Scientist: The target is a cupin domain-containing protein: MVDLIDHFDIQGRIEYDENAPVKHDLLKTEWFNAVLVCLEAGQEIPPHPEPYAVLFIVLDGEGTITVGIERYDVTPTHVIFAPQGSVRGIAPRTRMSILGIQQPH

The starting binder is a nanobody, numbered sequentially along its chain: EVQLVESGGGLVRAGGSLRLSCAASLRTDSSSQIYYGWFRQDPGKEREFVAAIPRDDDETSYPDSVKGRFTISKDNARNAVYLQMNNLKPEDTAVYYCAVYMDDDDVSILYFYWGQGTQVTVSS

Predicted starting complex, target first:
Amino acid sequence: MVDLIDHFDIQGRIEYDENAPVKHDLLKTEWFNAVLVCLEAGQEIPPHPEPYAVLFIVLDGEGTITVGIERYDVTPTHVIFAPQGSVRGIAPRTRMSILGIQQPH
Amino acid sequence: EVQLVESGGGLVRAGGSLRLSCAASLRTDSSSQIYYGWFRQDPGKEREFVAAIPRDDDETSYPDSVKGRFTISKDNARNAVYLQMNNLKPEDTAVYYCAVYMDDDDVSILYFYWGQGTQVTVSS
């Protein structure tokens, strides 16, 4: 595996699995982490708490992102912020790819 | 391999208490950040988060609907997770599921692992 440098194309990293969502760790730094989450239609990540904050950026597909008790219908270019410690979940209606910028952890 | 078995459900009057138990058999070693959780579900509805605790830390989480009434705890020596439910209300009636989920930098597949569920019924 080649180490990440200062640039890459996310499109080449998109991968789906028929049984479960796929997470790719794109970049880890002392200031943030970047992950790519790829979900087939109906492959939910249930609303659950995590200790880190995350910024979700929808790259492709449609569905719902939950933060706390709020549900947001999202399409590409929507940005949803989940504060540290908050409940967050993803319910894809179509195949989705989502970039997550996370607090380091 | 992860196996989860819930117990302790039952019928209780409003204002009563129940303690749920979950026997958690984890074959993976301690290299991952592992969370224990309790979720509940009414028929035809989505599972609702109820409580969470990390296996290797003590920072608990609860939604406002149960905060102050429910307490999650763990016993790592016994691979057990508990939910103490006090001041129960009819709205707490649901099937309760024990869950395990992981936050691991090397994991390319995201799974939640679930038990079979235990019924809690709170009568007026």

Colleague: The structures and outcomes we discuss are a structural model's predictions, plausible but unverified by measurement.

Scientist: True or false: changing the binder's S to H at position 108 and L to I at position 110 would improve on the starting design.

Colleague: False, the two are predicted to tie. Both CDR3 positions keep their backbone hydrogen bonds, 108 with target K23 and 110 with target P21, which may explain the tolerance. I110 still rests against K23 but no longer against P21, and binder D103 and D105 shed some contacts. The starting design remains our template.

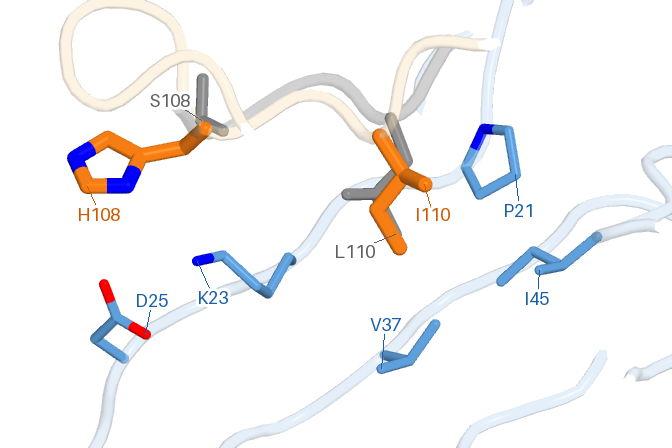
S to H at position 108 and L to I at position 110 near target P21 and K23, with old side chains gray, new ones orange and target residues blue. In every panel, a dashed line is a polar contact in that particular model; a bond that most other predictions lack is treated as absent in the text.

Scientist: Is binding enhanced by Y to Q at position 35 with P to W at position 54?

Colleague: Yes, predicted binding is enhanced. In CDR1, Y35 only grazes target E50 and P51, whereas Q35 packs against target P49 and hydrogen-bonds to its backbone. In CDR2, P54 has no steady partner, but the broad ring of W54 covers E50 and P51. Among other shifts, binder Y101 moves its hydrogen bond from P49 to E50, and binder L110 reaches target I45. Either change could be responsible, and both enter the template.

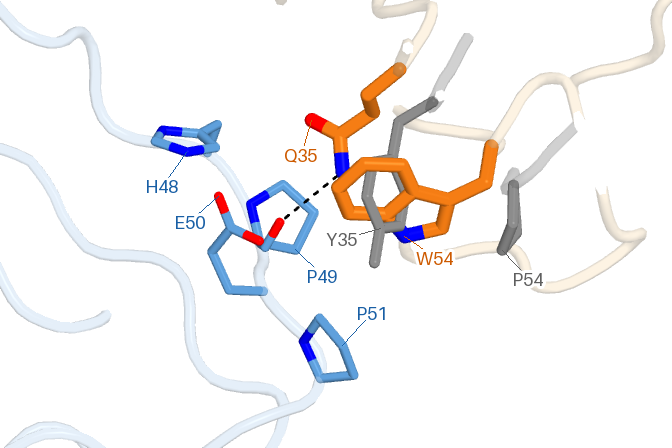
Y to Q at position 35 and P to W at position 54, with target P49, E50 and P51.

Scientist: If we swap S to I at position 108 and F to V at position 112, does the binder hold on any differently?

Colleague: Yes, its predicted hold is far weaker. In the template, S108 hydrogen-bonds to the backbone of target K23, and F112, also in CDR3, lies against target P46 and H48. Valine may be too small to replace that ring, but the variant cannot be placed reliably, so its contacts are unknown.

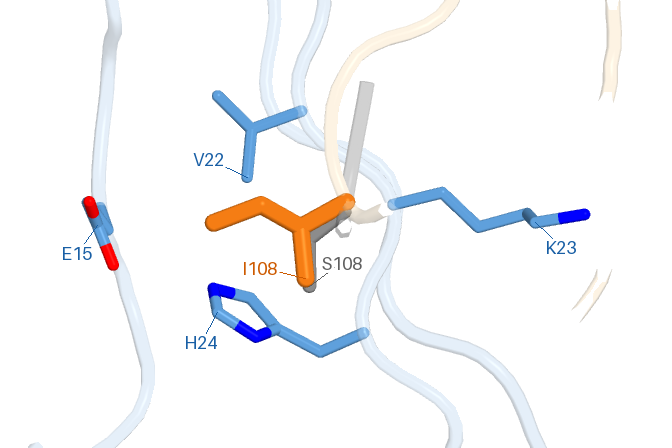
S to I at position 108, with target V22, K23 and H24.

Scientist: Would L to R at position 110 disrupt binding?

Colleague: Yes, severe disruption is predicted. L110 nestles against target K23 and I45. No dependable arrangement emerges for the variant, but a long, positive side chain plausibly suits neither the lysine's charge nor the isoleucine's oily surface.

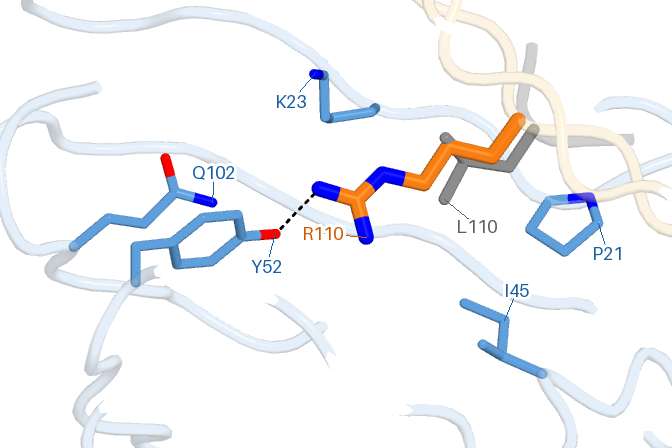
L to R at position 110, with target P21, K23 and I45.

Scientist: True or false: S to Q at position 108 with F to I at position 112 would outperform the template.

Colleague: False, it is expected to underperform. Q108 keeps the backbone pairing with target K23 and adds a hydrogen bond to target H24. However, I112 touches target P46 without reaching H48, and binder Y101 loses its bond to target E50. An aromatic ring may span P46 and H48 better than a branched chain can.

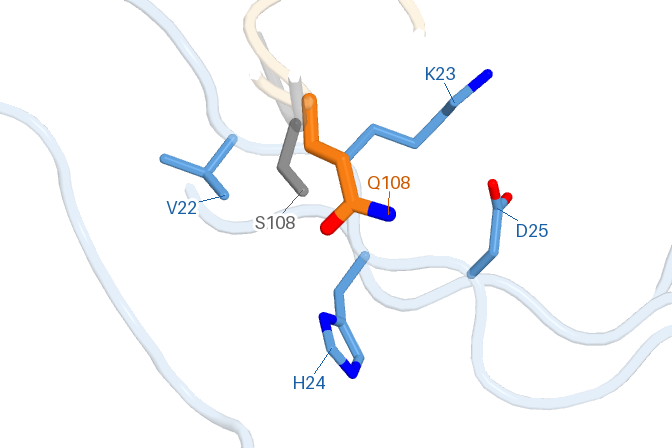
S to Q at position 108, with target K23 and H24.

Scientist: Is binding enhanced by L to F at position 110 with F to W at position 112?

Colleague: No, predicted binding is greatly diminished, with no trustworthy bound structure. Larger rings might crowd the places where L110 meets target K23 and I45 and where F112 meets target P46 and H48, though this round cannot separate the two changes.

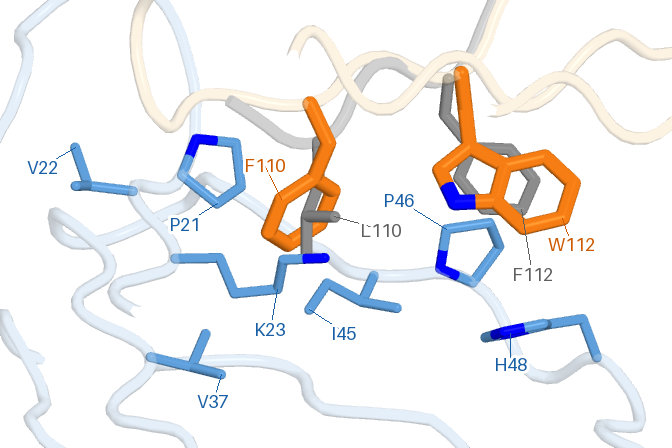
L to F at position 110 and F to W at position 112, with target K23, I45, P46 and H48.

Scientist: If we swap Q to R at position 33 and S to Q at position 108, does the hold change?

Colleague: Yes, the binder is predicted to hold on better. Q33 in CDR1 has no lasting contact, while the long, positive R33 forms a salt bridge with target E50. Q108 retains the backbone pairing with target K23 but lacks serine's extra hydrogen bond. The salt bridge looks the likelier cause, though the changes come together. Both join the template.

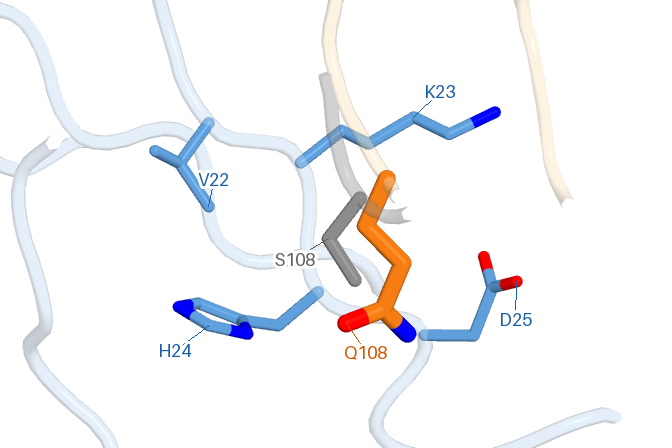
S to Q at position 108, with target V22 through D25.

Scientist: Would A to T at position 52 with Y to G at position 101 disrupt binding?

Colleague: Yes, modelled binding suffers badly. A52 in CDR2 sits against target P49, which the bulkier threonine hardly reaches. In CDR3, glycine gives up Y101's packing against target H48 and its bond to target E50. The whole binder shifts, losing contacts as far off as target K23 and D17, so one or both original residues probably help seat it.

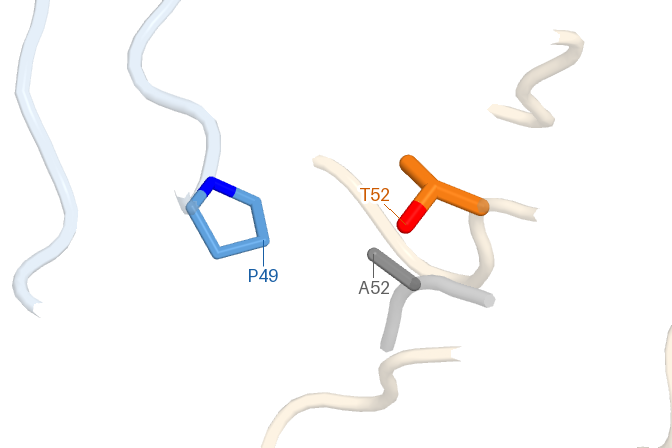
A to T at position 52, with target P49.

Scientist: True or false: D to S at position 105 with L to D at position 110 would beat the template.

Colleague: False, it is predicted to fall short. The template's D105, in CDR3, forms a salt bridge with target K23 despite lying near the negative target D25, while S105 engages nothing steadily. D110 makes its own bridge to K23 but loses leucine's packing against K23 and target I45. That charge pair apparently cannot repay what is lost.

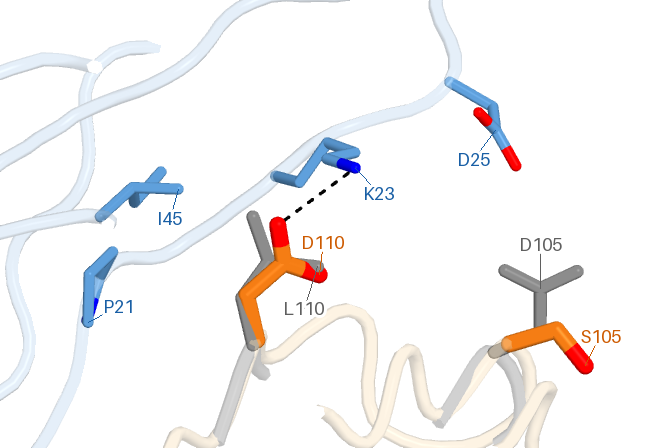
D to S at position 105 and L to D at position 110, with target K23, D25 and I45.

Scientist: Is binding enhanced by Y to H at position 101 with D to E at position 105?

Colleague: No, computed binding is diminished. H101 still leans on target H48 but lacks the hydrogen bond to target E50. E105 keeps its negative charge yet loses the bridge to target K23, only brushing target D25 and K28. Reach may matter as much as chemical resemblance.

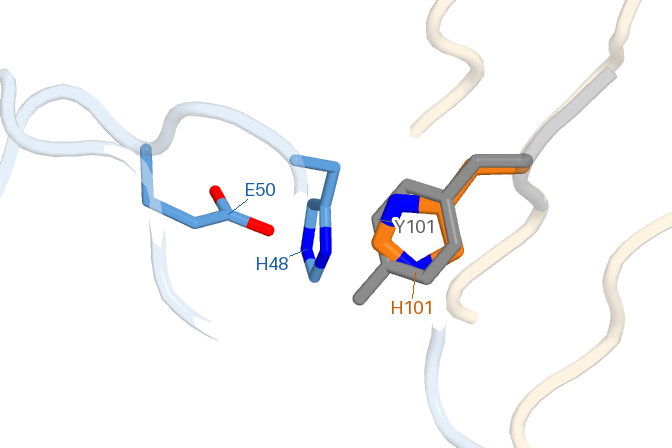
Y to H at position 101, with target H48 and E50.

Scientist: If we swap W to V at position 54 and Y to S at position 101, does the binder grip differently?

Colleague: Yes, it is expected to lose much of its grip. W54 covers target E50 and P51, while Y101 contacts target H48 and E50. Shrinking both rings presumably strips packing from this stretch, although the variant's placement is too uncertain to tell.

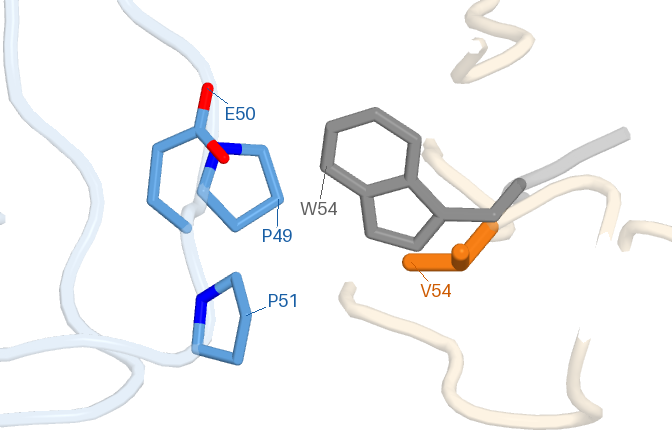
W to V at position 54, with target P49, E50 and P51.

Scientist: Would R to E at position 33 with F to N at position 112 disrupt binding?

Colleague: Yes, the prediction is weaker binding. Reversing the charge at 33 removes the salt bridge with target E50 and leaves no stable contact. The smaller, polar N112 keeps target P46 but loses H48, just as isoleucine does. Both losses may contribute.

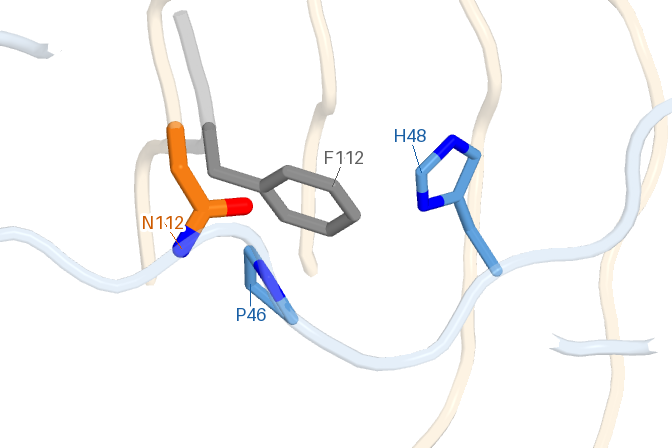
F to N at position 112, with target P46 and H48.

Scientist: True or false: reverting Q to S at position 108 would outperform the template.

Colleague: False, a tie is predicted, so Q108 stays. Serine regains its extra bond to target K23, and the backbone pairing persists either way. This points to R33 as the source of the gain when it arrives with Q108, and to isoleucine at 112 as the likely problem in the other round that introduces Q108.

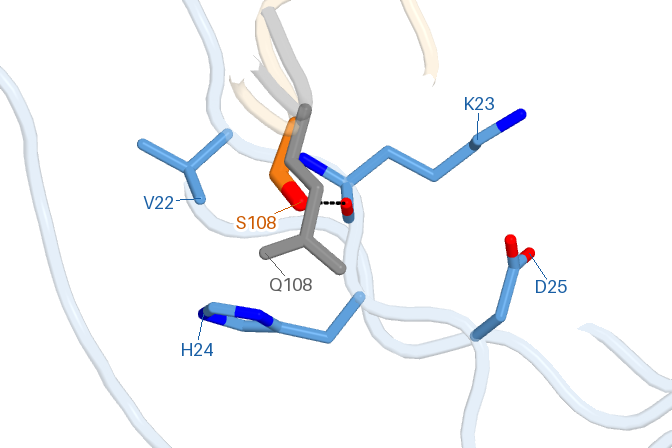
Q to S at position 108, with target K23 and H24.

Scientist: Is binding enhanced by I to R at position 109?

Colleague: Yes, modelled binding is enhanced. I109 in CDR3 packs against target D17 and V22. Arginine preserves both contacts, adds target A20, and forms salt bridges with target E15 and D17. Its hydrocarbon stem seems to stand in for isoleucine while its charged tip meets the acidic loop, a very different setting from neighboring position 110. R109 enters the template.

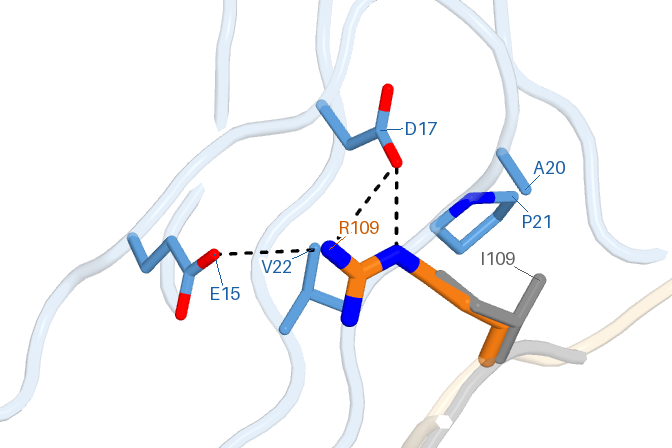
I to R at position 109, with target E15, D17, A20 and V22.

Scientist: If we swap S to A at position 32 and E to D at position 59, is the hold any different?

Colleague: Not really, the predicted hold is about the same. Neither position, in CDR1 and CDR2 respectively, touches the target consistently before or after, which probably explains it. The template stands.

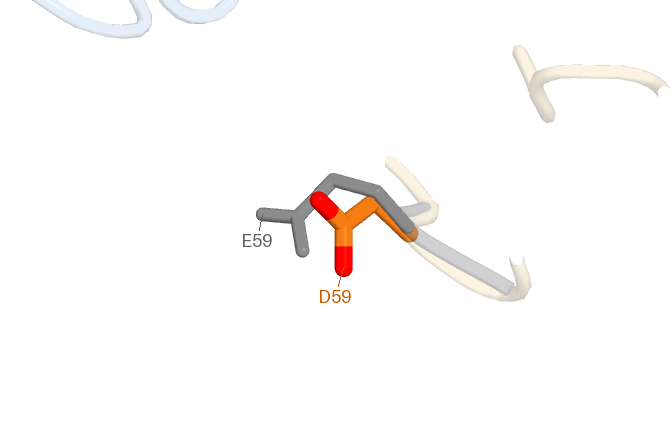
E to D at position 59, with no target residue close enough to draw.

Scientist: Would S to N at position 61 with Y to V at position 101 disrupt binding?

Colleague: Yes, binding is expected to weaken. N61 in CDR2 meets target P49 as serine does, but V101 scarcely reaches target H48, where tyrosine packs. The missing ring is the likelier cause, though it is not isolated here, and binder F112's new contact with target I45 apparently does not compensate.

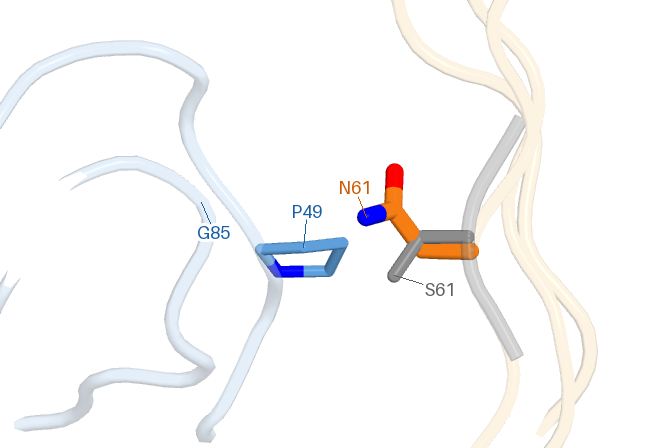
S to N at position 61, with target P49 and G85.

Scientist: Which design comes out best overall?

Colleague: The one carrying Q to R at position 33, Y to Q at position 35, P to W at position 54, S to Q at position 108 and I to R at position 109. It is predicted to bind far better than the start, with a confidently modelled interface: EVQLVESGGGLVRAGGSLRLSCAASLRTDSSSRIQYGWFRQDPGKEREFVAAIWRDDDETSYPDSVKGRFTISKDNARNAVYLQMNNLKPEDTAVYYCAVYMDDDDVQRLYFYWGQGTQVTVSS

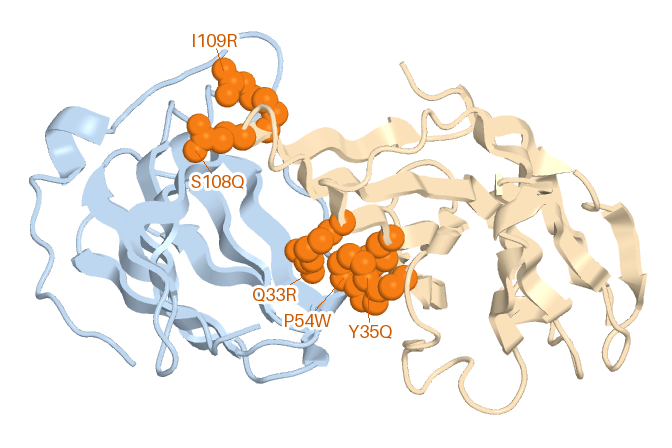
The final complex, with the target pale blue, the binder pale orange and side chains that differ from the start as orange spheres.

Scientist: So what does this target want from a binder?

Colleague: The predictions favor close packing around the target's stretch from P46 to P51. Binder Q35, F49, A52 and S61 surround target P49, while the binder's aromatic W54, Y101, F112 and W114 cover the residues on either side. They also favor well-placed opposite charges, with arginine at 33 for target E50 and at 109 for target E15 and D17. The best design also pairs binder D103 and D105 with target K23, and binder E46 with target R71.

Binder positions 108 and 110 bond through their backbones to target K23 and P21. Serine, histidine and glutamine all appear acceptable at 108, whereas 110 seems to prefer a medium aliphatic side chain such as leucine or isoleucine. The predictions argue against charge at 110, smaller residues at 101 or 112, and enlarging 110 and 112 together. Of those warnings, only arginine at 110 rests on a single change, and the rest are inferred from pairs.